An arginine, carried on a loop beside a stretch of β-sheet, was the most distinctive residue of this site. The target was an AsnC/Lrp ligand-binding domain-containing transcription regulator from a Candidatus Verstraetearchaeota archaeon, and the binder was a 93-residue minibinder. All structures and statements about binding here came from computation, with nothing measured experimentally.

Target sequence: MKAYVLVRVDARRAADIIGKMREVKGVSRVDPVLGRYDVVVRIEAKGFGEVAEAAKKINSIQGVKFTETLVEA

Starting binder sequence: MNSNEMKKVTIEVNGKTLTFEVKAKEEIDLIPYKENDIILSVDLEDADGELKNVSTLFSKEDGKYEIIAYSIVPLSKKSEKKLKEIIDAILKQ

In silico complex, binder last:
Amino acid sequence: MKAYVLVRVDARRAADIIGKMREVKGVSRVDPVLGRYDVVVRIEAKGFGEVAEAAKKINSIQGVKFTETLVEA
Amino acid sequence: MNSNEMKKVTIEVNGKTLTFEVKAKEEIDLIPYKENDIILSVDLEDADGELKNVSTLFSKEDGKYEIIAYSIVPLSKKSEKKLKEIIDAILKQ
Repeated sequence: MKAYVLVRVDARRAADIIGKMREVKGVSRVDPVLGRYDVVVRIEAKGFGEVAEAAKKINSIQGVKFTETLVEA
Repeated sequence: MNSNEMKKVTIEVNGKTLTFEVKAKEEIDLIPYKENDIILSVDLEDADGELKNVSTLFSKEDGKYEIIAYSIVPLSKKSEKKLKEIIDAILKQ
């Protein structure tokens, strides 16, 4: 299943944070965006449990201010 | 006493302006994502009157937007109706 984590980050550490996001199990792409969010993270995982685990790891990266998880329709 | 204050918010989809009326503390944003996608991100009230951020990812296929992902956040019945109004307006573009 696919999920998307919308992320706000400390702009001064964005490159380091993005690099750490790419190391999280299940992350398939990380895209910077413009607007109220800074980054969109795509997760590909077997089920909701694995999505929740990946989203938790992203939210725990130092400099991540806020996350919102979107699940595939 | 601003609890009932309303405002108009506009978004642009496929070159067309869409206008919605929301409470002053509520927000509607449209975020470009990749070449063909947009994210609708809104702040709407839940049943307790607390603002919740709720987002919907649309992908444009063959010139039409389709929903491909969304957040699961409980909202008030009034806010759910407002969200559906906004989503339906985007899908018509």

That arginine, the target's Arg36, lay among the binder's Asp29, Ser41, Asp43 and Asn53. Binder strand 6 paired with the target's C-terminal end, while strands 3 to 5 reached across the sheet toward the target's Tyr4, Leu6, Val33, Val40 and Leu70. Each candidate was made from the best design so far and compared with it.

## Candidate 1: Y70R

Y70R was predicted to impair binding. On binder strand 6, arginine kept the backbone hydrogen bond to the target's Val71 but lost the tyrosine's contact with target Ala73. The binder's Asn53 also lost its bond to target Glu68, so the cost may not have been purely local.

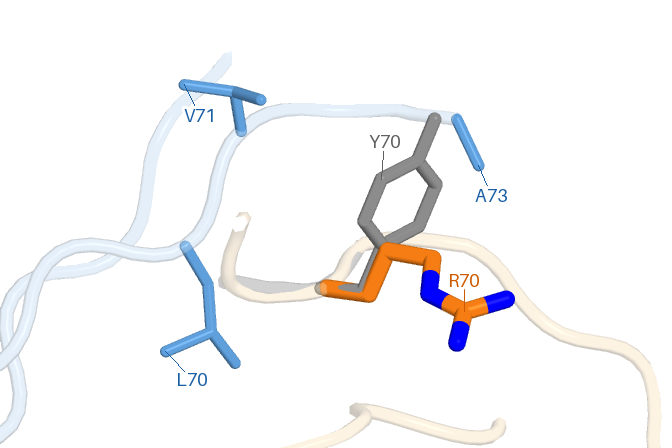
Y70R beside target Leu70, Val71 and Ala73, with the old side chain gray, the new one orange and target residues blue. Dashes in these pictures mark polar contacts in a single prediction; the discussion ignores those that don't recur across predictions.

## Candidate 2: N53P

With N53P, predicted affinity was higher. The asparagine on binder strand 5 had hydrogen-bonded to the target's Arg36, Tyr37 and Glu68; proline gave these up and rested against target Phe66. Binder Asp29 also gained a bond to the Arg36 backbone. Nonpolar contact may have been worth more than polar bonds that compete with water. The edit was carried forward.

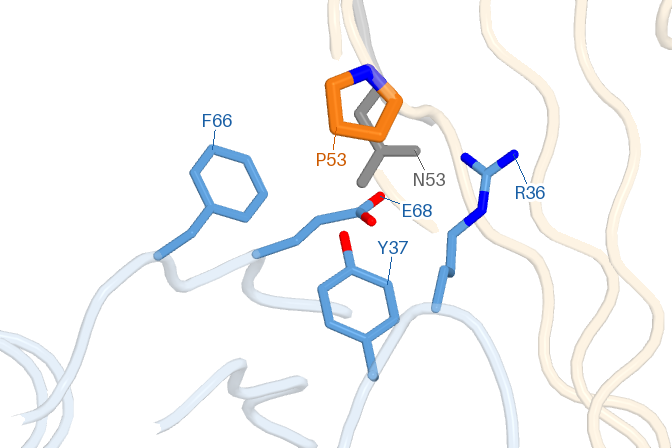
N53P with target Arg36, Tyr37, Phe66 and Glu68.

## Candidate 3: I68L

I68L left predicted affinity essentially unchanged. This strand 6 position of the binder held the target's Ala73 through a main-chain hydrogen bond, which either isomer could supply. Isoleucine stayed.

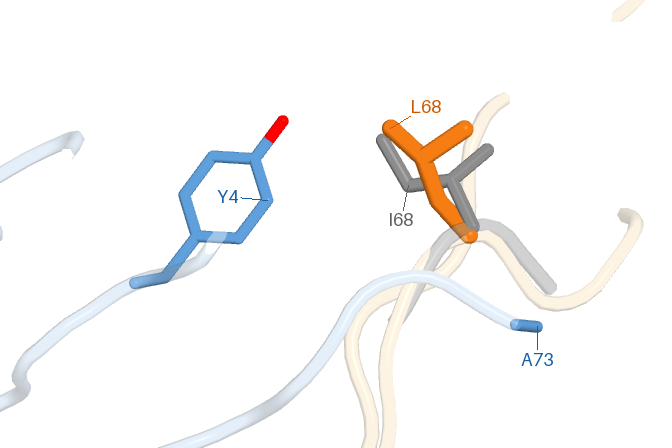
I68L with target Tyr4 and Ala73.

## Candidate 4: D29G/Y33F

Predicted affinity was lower for D29G/Y33F, both on binder strand 3. Glycine gave up the salt bridge and hydrogen bond to the target's Arg36. Phenylalanine still touched target Val40 and Asp31 and reached Val33, but it left Tyr4 and had no hydroxyl to bond with Asp31. Either edit could have been responsible.

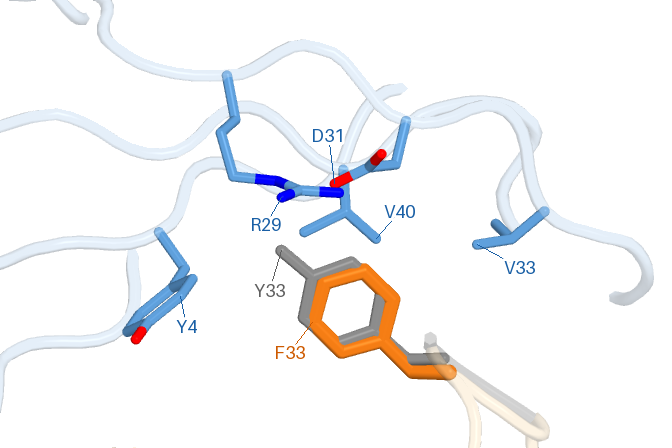
Y33F with target Tyr4, Arg29, Asp31, Val33 and Val40.

## Candidate 5: Y33L/L57F

Y33L/L57F made little difference to predicted binding and was not kept. Leucine touched only the target's Val33, abandoning the tyrosine's contacts, while phenylalanine on strand 5 preserved the contact with target Tyr4. Binder Lys34 formed a salt bridge with target Asp31 and binder Ile39 reached Val40, perhaps in compensation.

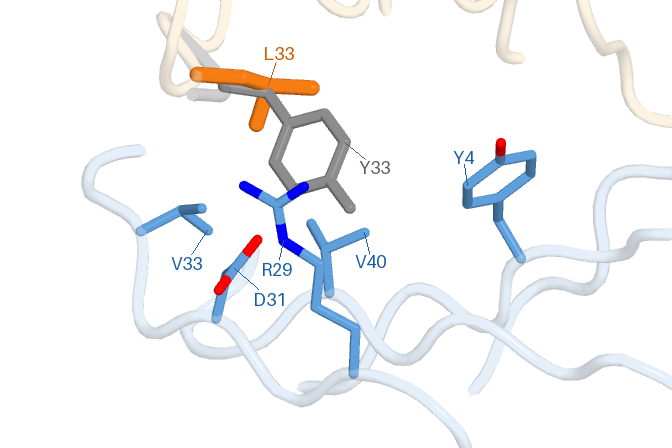
Y33L with target Tyr4, Arg29, Asp31, Val33 and Val40.

## Candidate 6: K34G

Predicted affinity held level with K34G. This binder loop lysine had sat near the target's Arg29 and Arg42, whereas glycine made no lasting contact. Removing the like charge brought no net gain, suggesting that any repulsion was mild, and lysine remained.

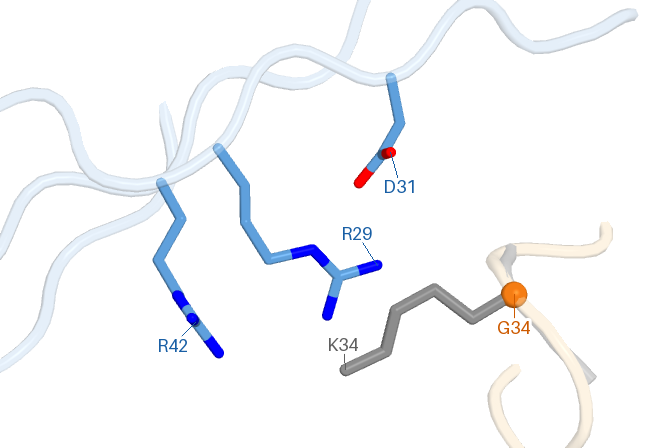
K34G with target Arg29, Asp31 and Arg42.

## Candidate 7: P53E/I68Y

P53E/I68Y was predicted to impair binding severely. Glutamate formed salt bridges with the target's Arg8 and Arg36, bonded to Tyr37 and still touched Phe66, while tyrosine kept the main-chain bond to Ala73. Binder Ser41 lost a hydrogen bond to Arg36, but that also happened in neutral candidates. The contacts did not explain so large a drop.

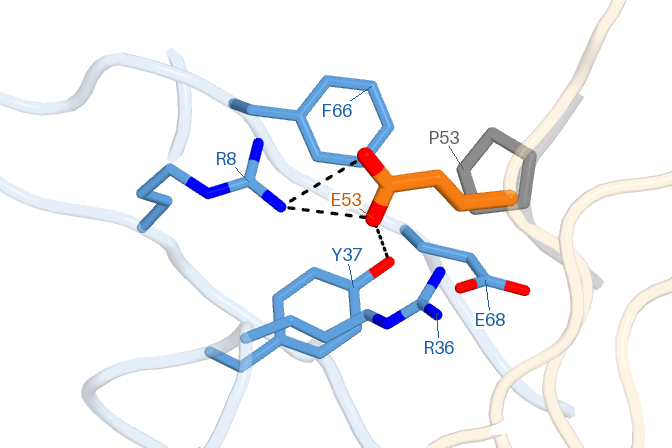
P53E with target Arg8, Arg36, Tyr37, Phe66 and Glu68.

## Candidate 8: E27D/S55D

For E27D/S55D, predicted affinity was much lower. Shortening the binder's loop residue 27 cost a backbone hydrogen bond with target Arg36. On strand 5, Ser55 had bonded to the target's Glu68; aspartate bonded to Tyr37 instead, bringing a negative charge close to Glu68 and against Leu6 and Leu70. Repulsion and partial burial of that charge were plausible causes, although the edits were not separated.

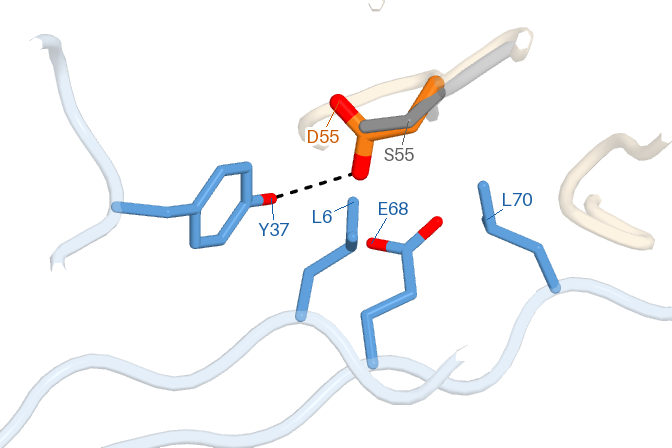
S55D with target Leu6, Tyr37, Glu68 and Leu70.

## Candidate 9: S55T

S55T alone lowered predicted affinity. Threonine kept a hydrogen bond to the target's Glu68 and the contact with Leu70, and added one with Leu6, but the backbone hydrogen bond with Glu68 disappeared. As with aspartate, a larger side chain may have disturbed the geometry that serine allowed.

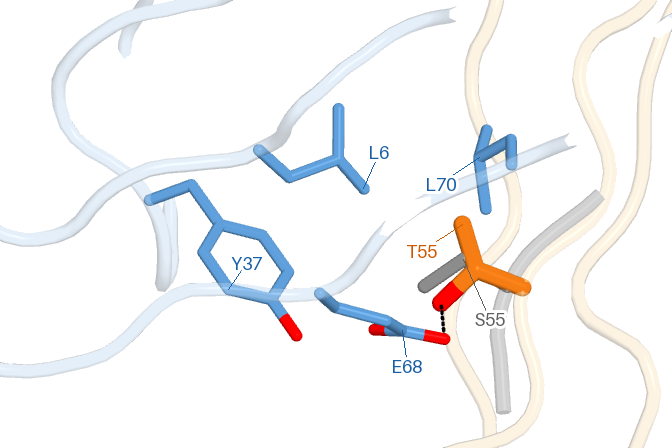
S55T with target Leu6, Tyr37, Glu68 and Leu70.

## Candidate 10: Y70P

Y70P was predicted to weaken binding. Proline has no amide hydrogen and fits poorly in a paired strand. The backbone bond to the target's Val71 and the contact with Ala73 both went, as did the bonds from binder Ser71 to target Glu68 and binder Tyr33 to target Asp31. Disrupted strand pairing was the likely reason.

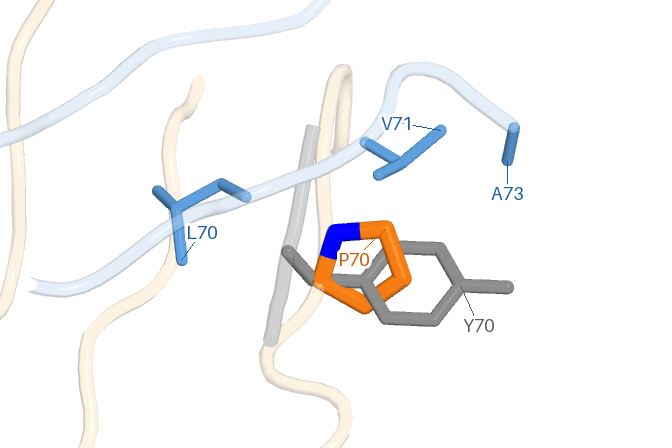
Y70P with target Leu70, Val71 and Ala73.

## Candidate 11: K34N

K34N had no appreciable effect on predicted affinity and was set aside. Asparagine replaced the like-charge encounter with a hydrogen bond to the target's Arg29, while binder Asp29 and Ser41 lost bonds to Arg36. Together with the glycine result, this suggested a tolerant loop position.

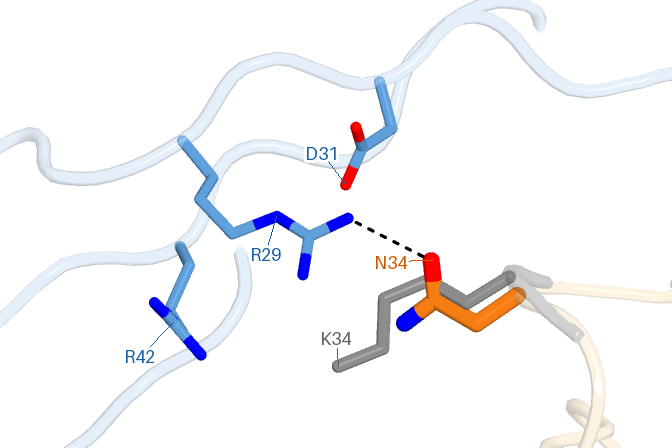
K34N with target Arg29, Asp31 and Arg42.

## Candidate 12: P53E/S71Y

Predicted affinity fell with P53E/S71Y. Glutamate again bridged to the target's Arg8 and Arg36, while tyrosine on strand 6 lost the serine's bond to Glu68 and made almost no contact. Binder Asp29 and Ser41 lost bonds to Arg36 too. Glu53 had now appeared twice without a predicted benefit, though never alone.

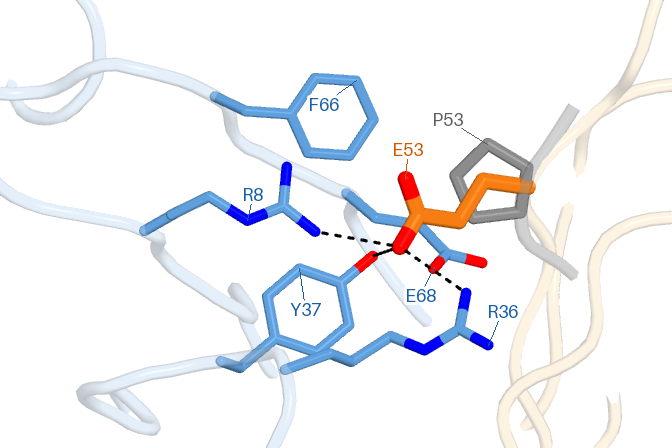
P53E with target Arg8, Arg36, Tyr37, Phe66 and Glu68.

## Candidate 13: S71G

With S71G, predicted binding stayed about the same, and serine was retained. Glycine also gave up the hydrogen bond to the target's Glu68, so that bond appeared dispensable. The previous candidate's decline therefore more likely came from the bulk of Tyr71 or from Glu53.

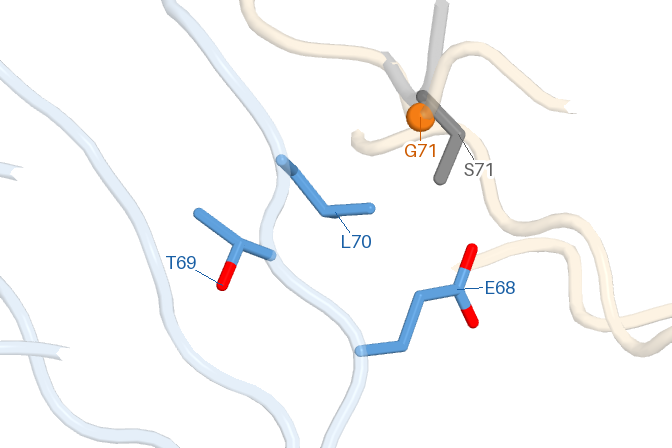
S71G with target Glu68, Thr69 and Leu70.

## Candidate 14: I31L/A69V

I31L/A69V gave far lower predicted affinity. The binder's Ile31, on strand 3, had lain against target Val33, and its Ala69, on strand 6, against target Tyr4. The variant could not be placed reliably on the target, so its contacts were unknown. Valine may have crowded a space suited to alanine, but the leucine could not be excluded.

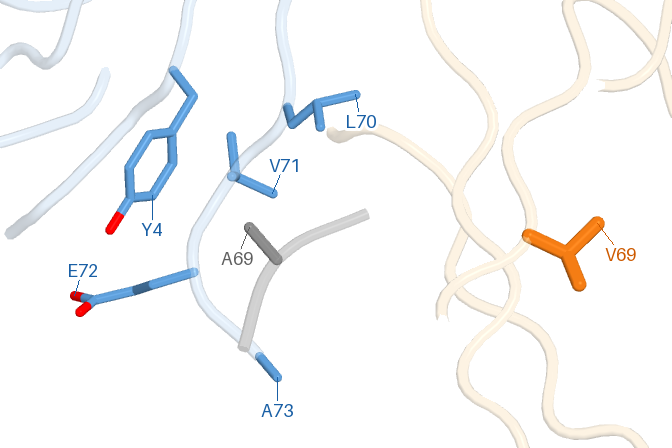
A69V laid onto the earlier design's pose, with target Tyr4, Leu70, Val71, Glu72 and Ala73.

## Candidate 15: D29E/Y70R

D29E/Y70R was predicted to improve binding. The longer glutamate kept the salt bridge and hydrogen bond to the target's Arg36 and also reached Gly35. Arginine this time retained both the Val71 bond and the Ala73 contact, and binder Ile72 gained a main-chain bond to target Thr69, extending the strand pairing. Y70R alone had lowered predicted affinity, which hinted at Glu29, but that was before Pro53 was present. Both edits were carried forward.

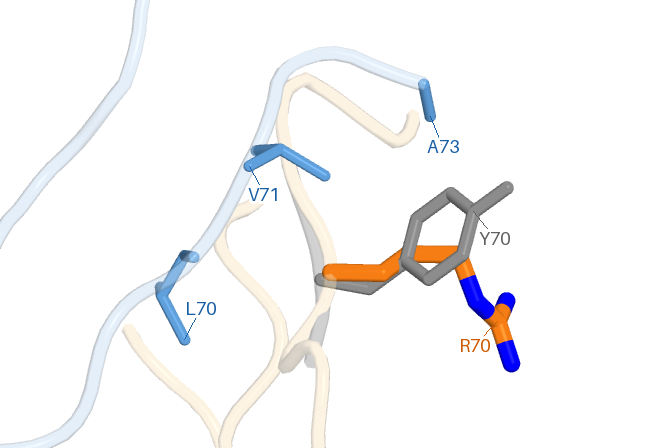
Y70R with target Leu70, Val71 and Ala73.

## Candidate 16: S3E/E27K

S3E/E27K was neutral for predicted binding and was dropped. Binder loop position 3 stayed off the interface, and position 27 only grazed the target's Arg36 with either charge. Binder Glu29 lost its salt bridge to Arg36 while Pro53 gained contact with that arginine, at no evident net cost.

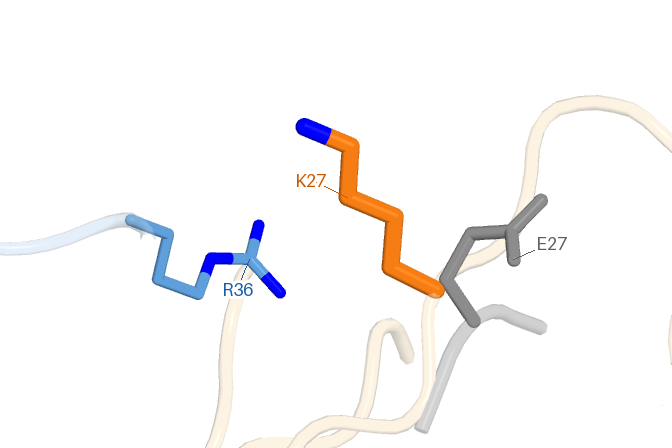
E27K with target Arg36.

## Candidate 17: D62N

Predicted affinity was unmoved by D62N. Neither side chain at this binder loop position made lasting contact with the target, so its charge probably mattered little. Aspartate stayed.

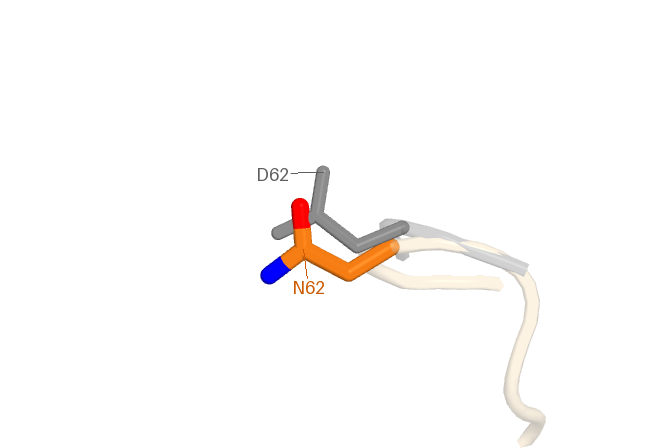
D62N, with no target residue close enough to be drawn.

## Candidate 18: D43N/P53D

D43N/P53D left predicted affinity roughly where it was and was not adopted. Asparagine on binder strand 4 lost the salt bridge to the target's Arg36, as did binder Glu29. Asp53 formed one in their place while still touching target Phe66. The arginine seemed able to change acidic partners.

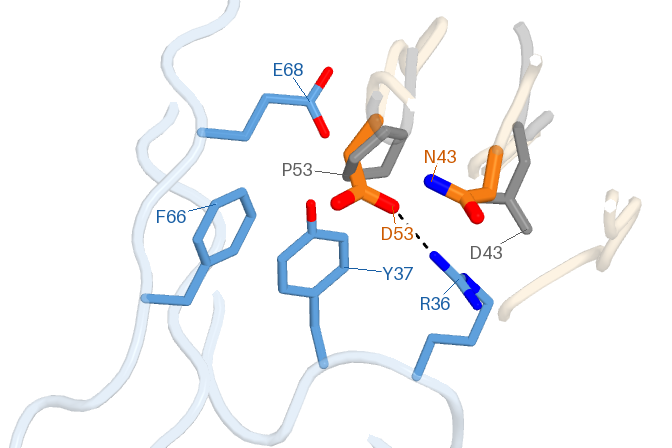
P53D and D43N with target Arg36, Tyr37, Phe66 and Glu68.

## Candidate 19: P53T/R70I

P53T/R70I was predicted to impair binding greatly. Threonine lost contact with the target's Phe66 without restoring the original asparagine's hydrogen bonds. Isoleucine kept the backbone bond to target Val71 but no longer reached Ala73, and binder Glu29 left target Gly35. The loss could not be assigned to either edit.

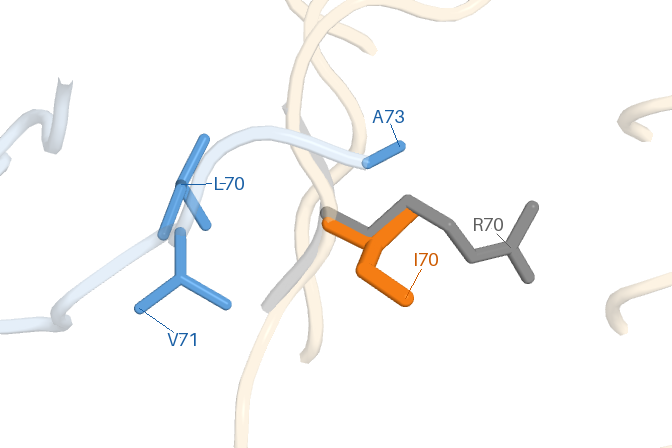
R70I with target Leu70, Val71 and Ala73.

## What the target wants

Candidate 15 was the best overall. It carried D29E/N53P/Y70R and had a confidently modelled interface, with predicted affinity far higher than that of the start.

Final binder sequence: MNSNEMKKVTIEVNGKTLTFEVKAKEEIELIPYKENDIILSVDLEDADGELKPVSTLFSKEDGKYEIIARSIVPLSKKSEKKLKEIIDAILKQ

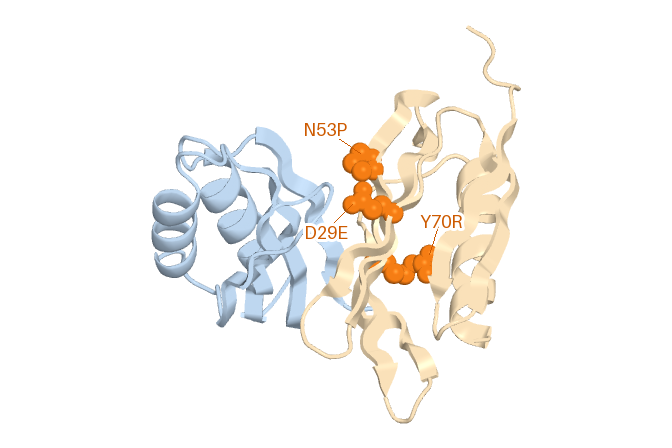
The whole final complex, with the target pale blue, the binder pale orange and side chains that differ from the start as orange spheres.

The predictions favored an unbroken pairing of binder positions 68, 70 and 72 with the target's Ala73, Val71 and Thr69. Position 70 did best with a side chain that also reached Ala73, as tyrosine did and arginine could, and proline there was disfavored. Around the target's Arg36 they favored acidic partners, Glu29 and Asp43 in the final design, although individual salt bridges seemed exchangeable and extra ones guaranteed nothing.

At binder position 53, proline against target Phe66 gave the only improvement traced to a single edit; aspartate was tolerated alongside Asn43, while glutamate and threonine appeared only in pairs with lower predicted affinity. Position 55 favored a small, uncharged serine bonded to target Glu68. The binder's Ile31, Tyr33, Ile39, Leu57 and Ala69 covered the target's nonpolar patch, with some latitude at 33 and 57, whereas positions 3, 34 and 62 appeared permissive. The predictions argued against added bulk or negative charge at 55, against changing Ile31 and Ala69 together, and, more tentatively, against stripping the acid from 29 or placing a large ring at 71.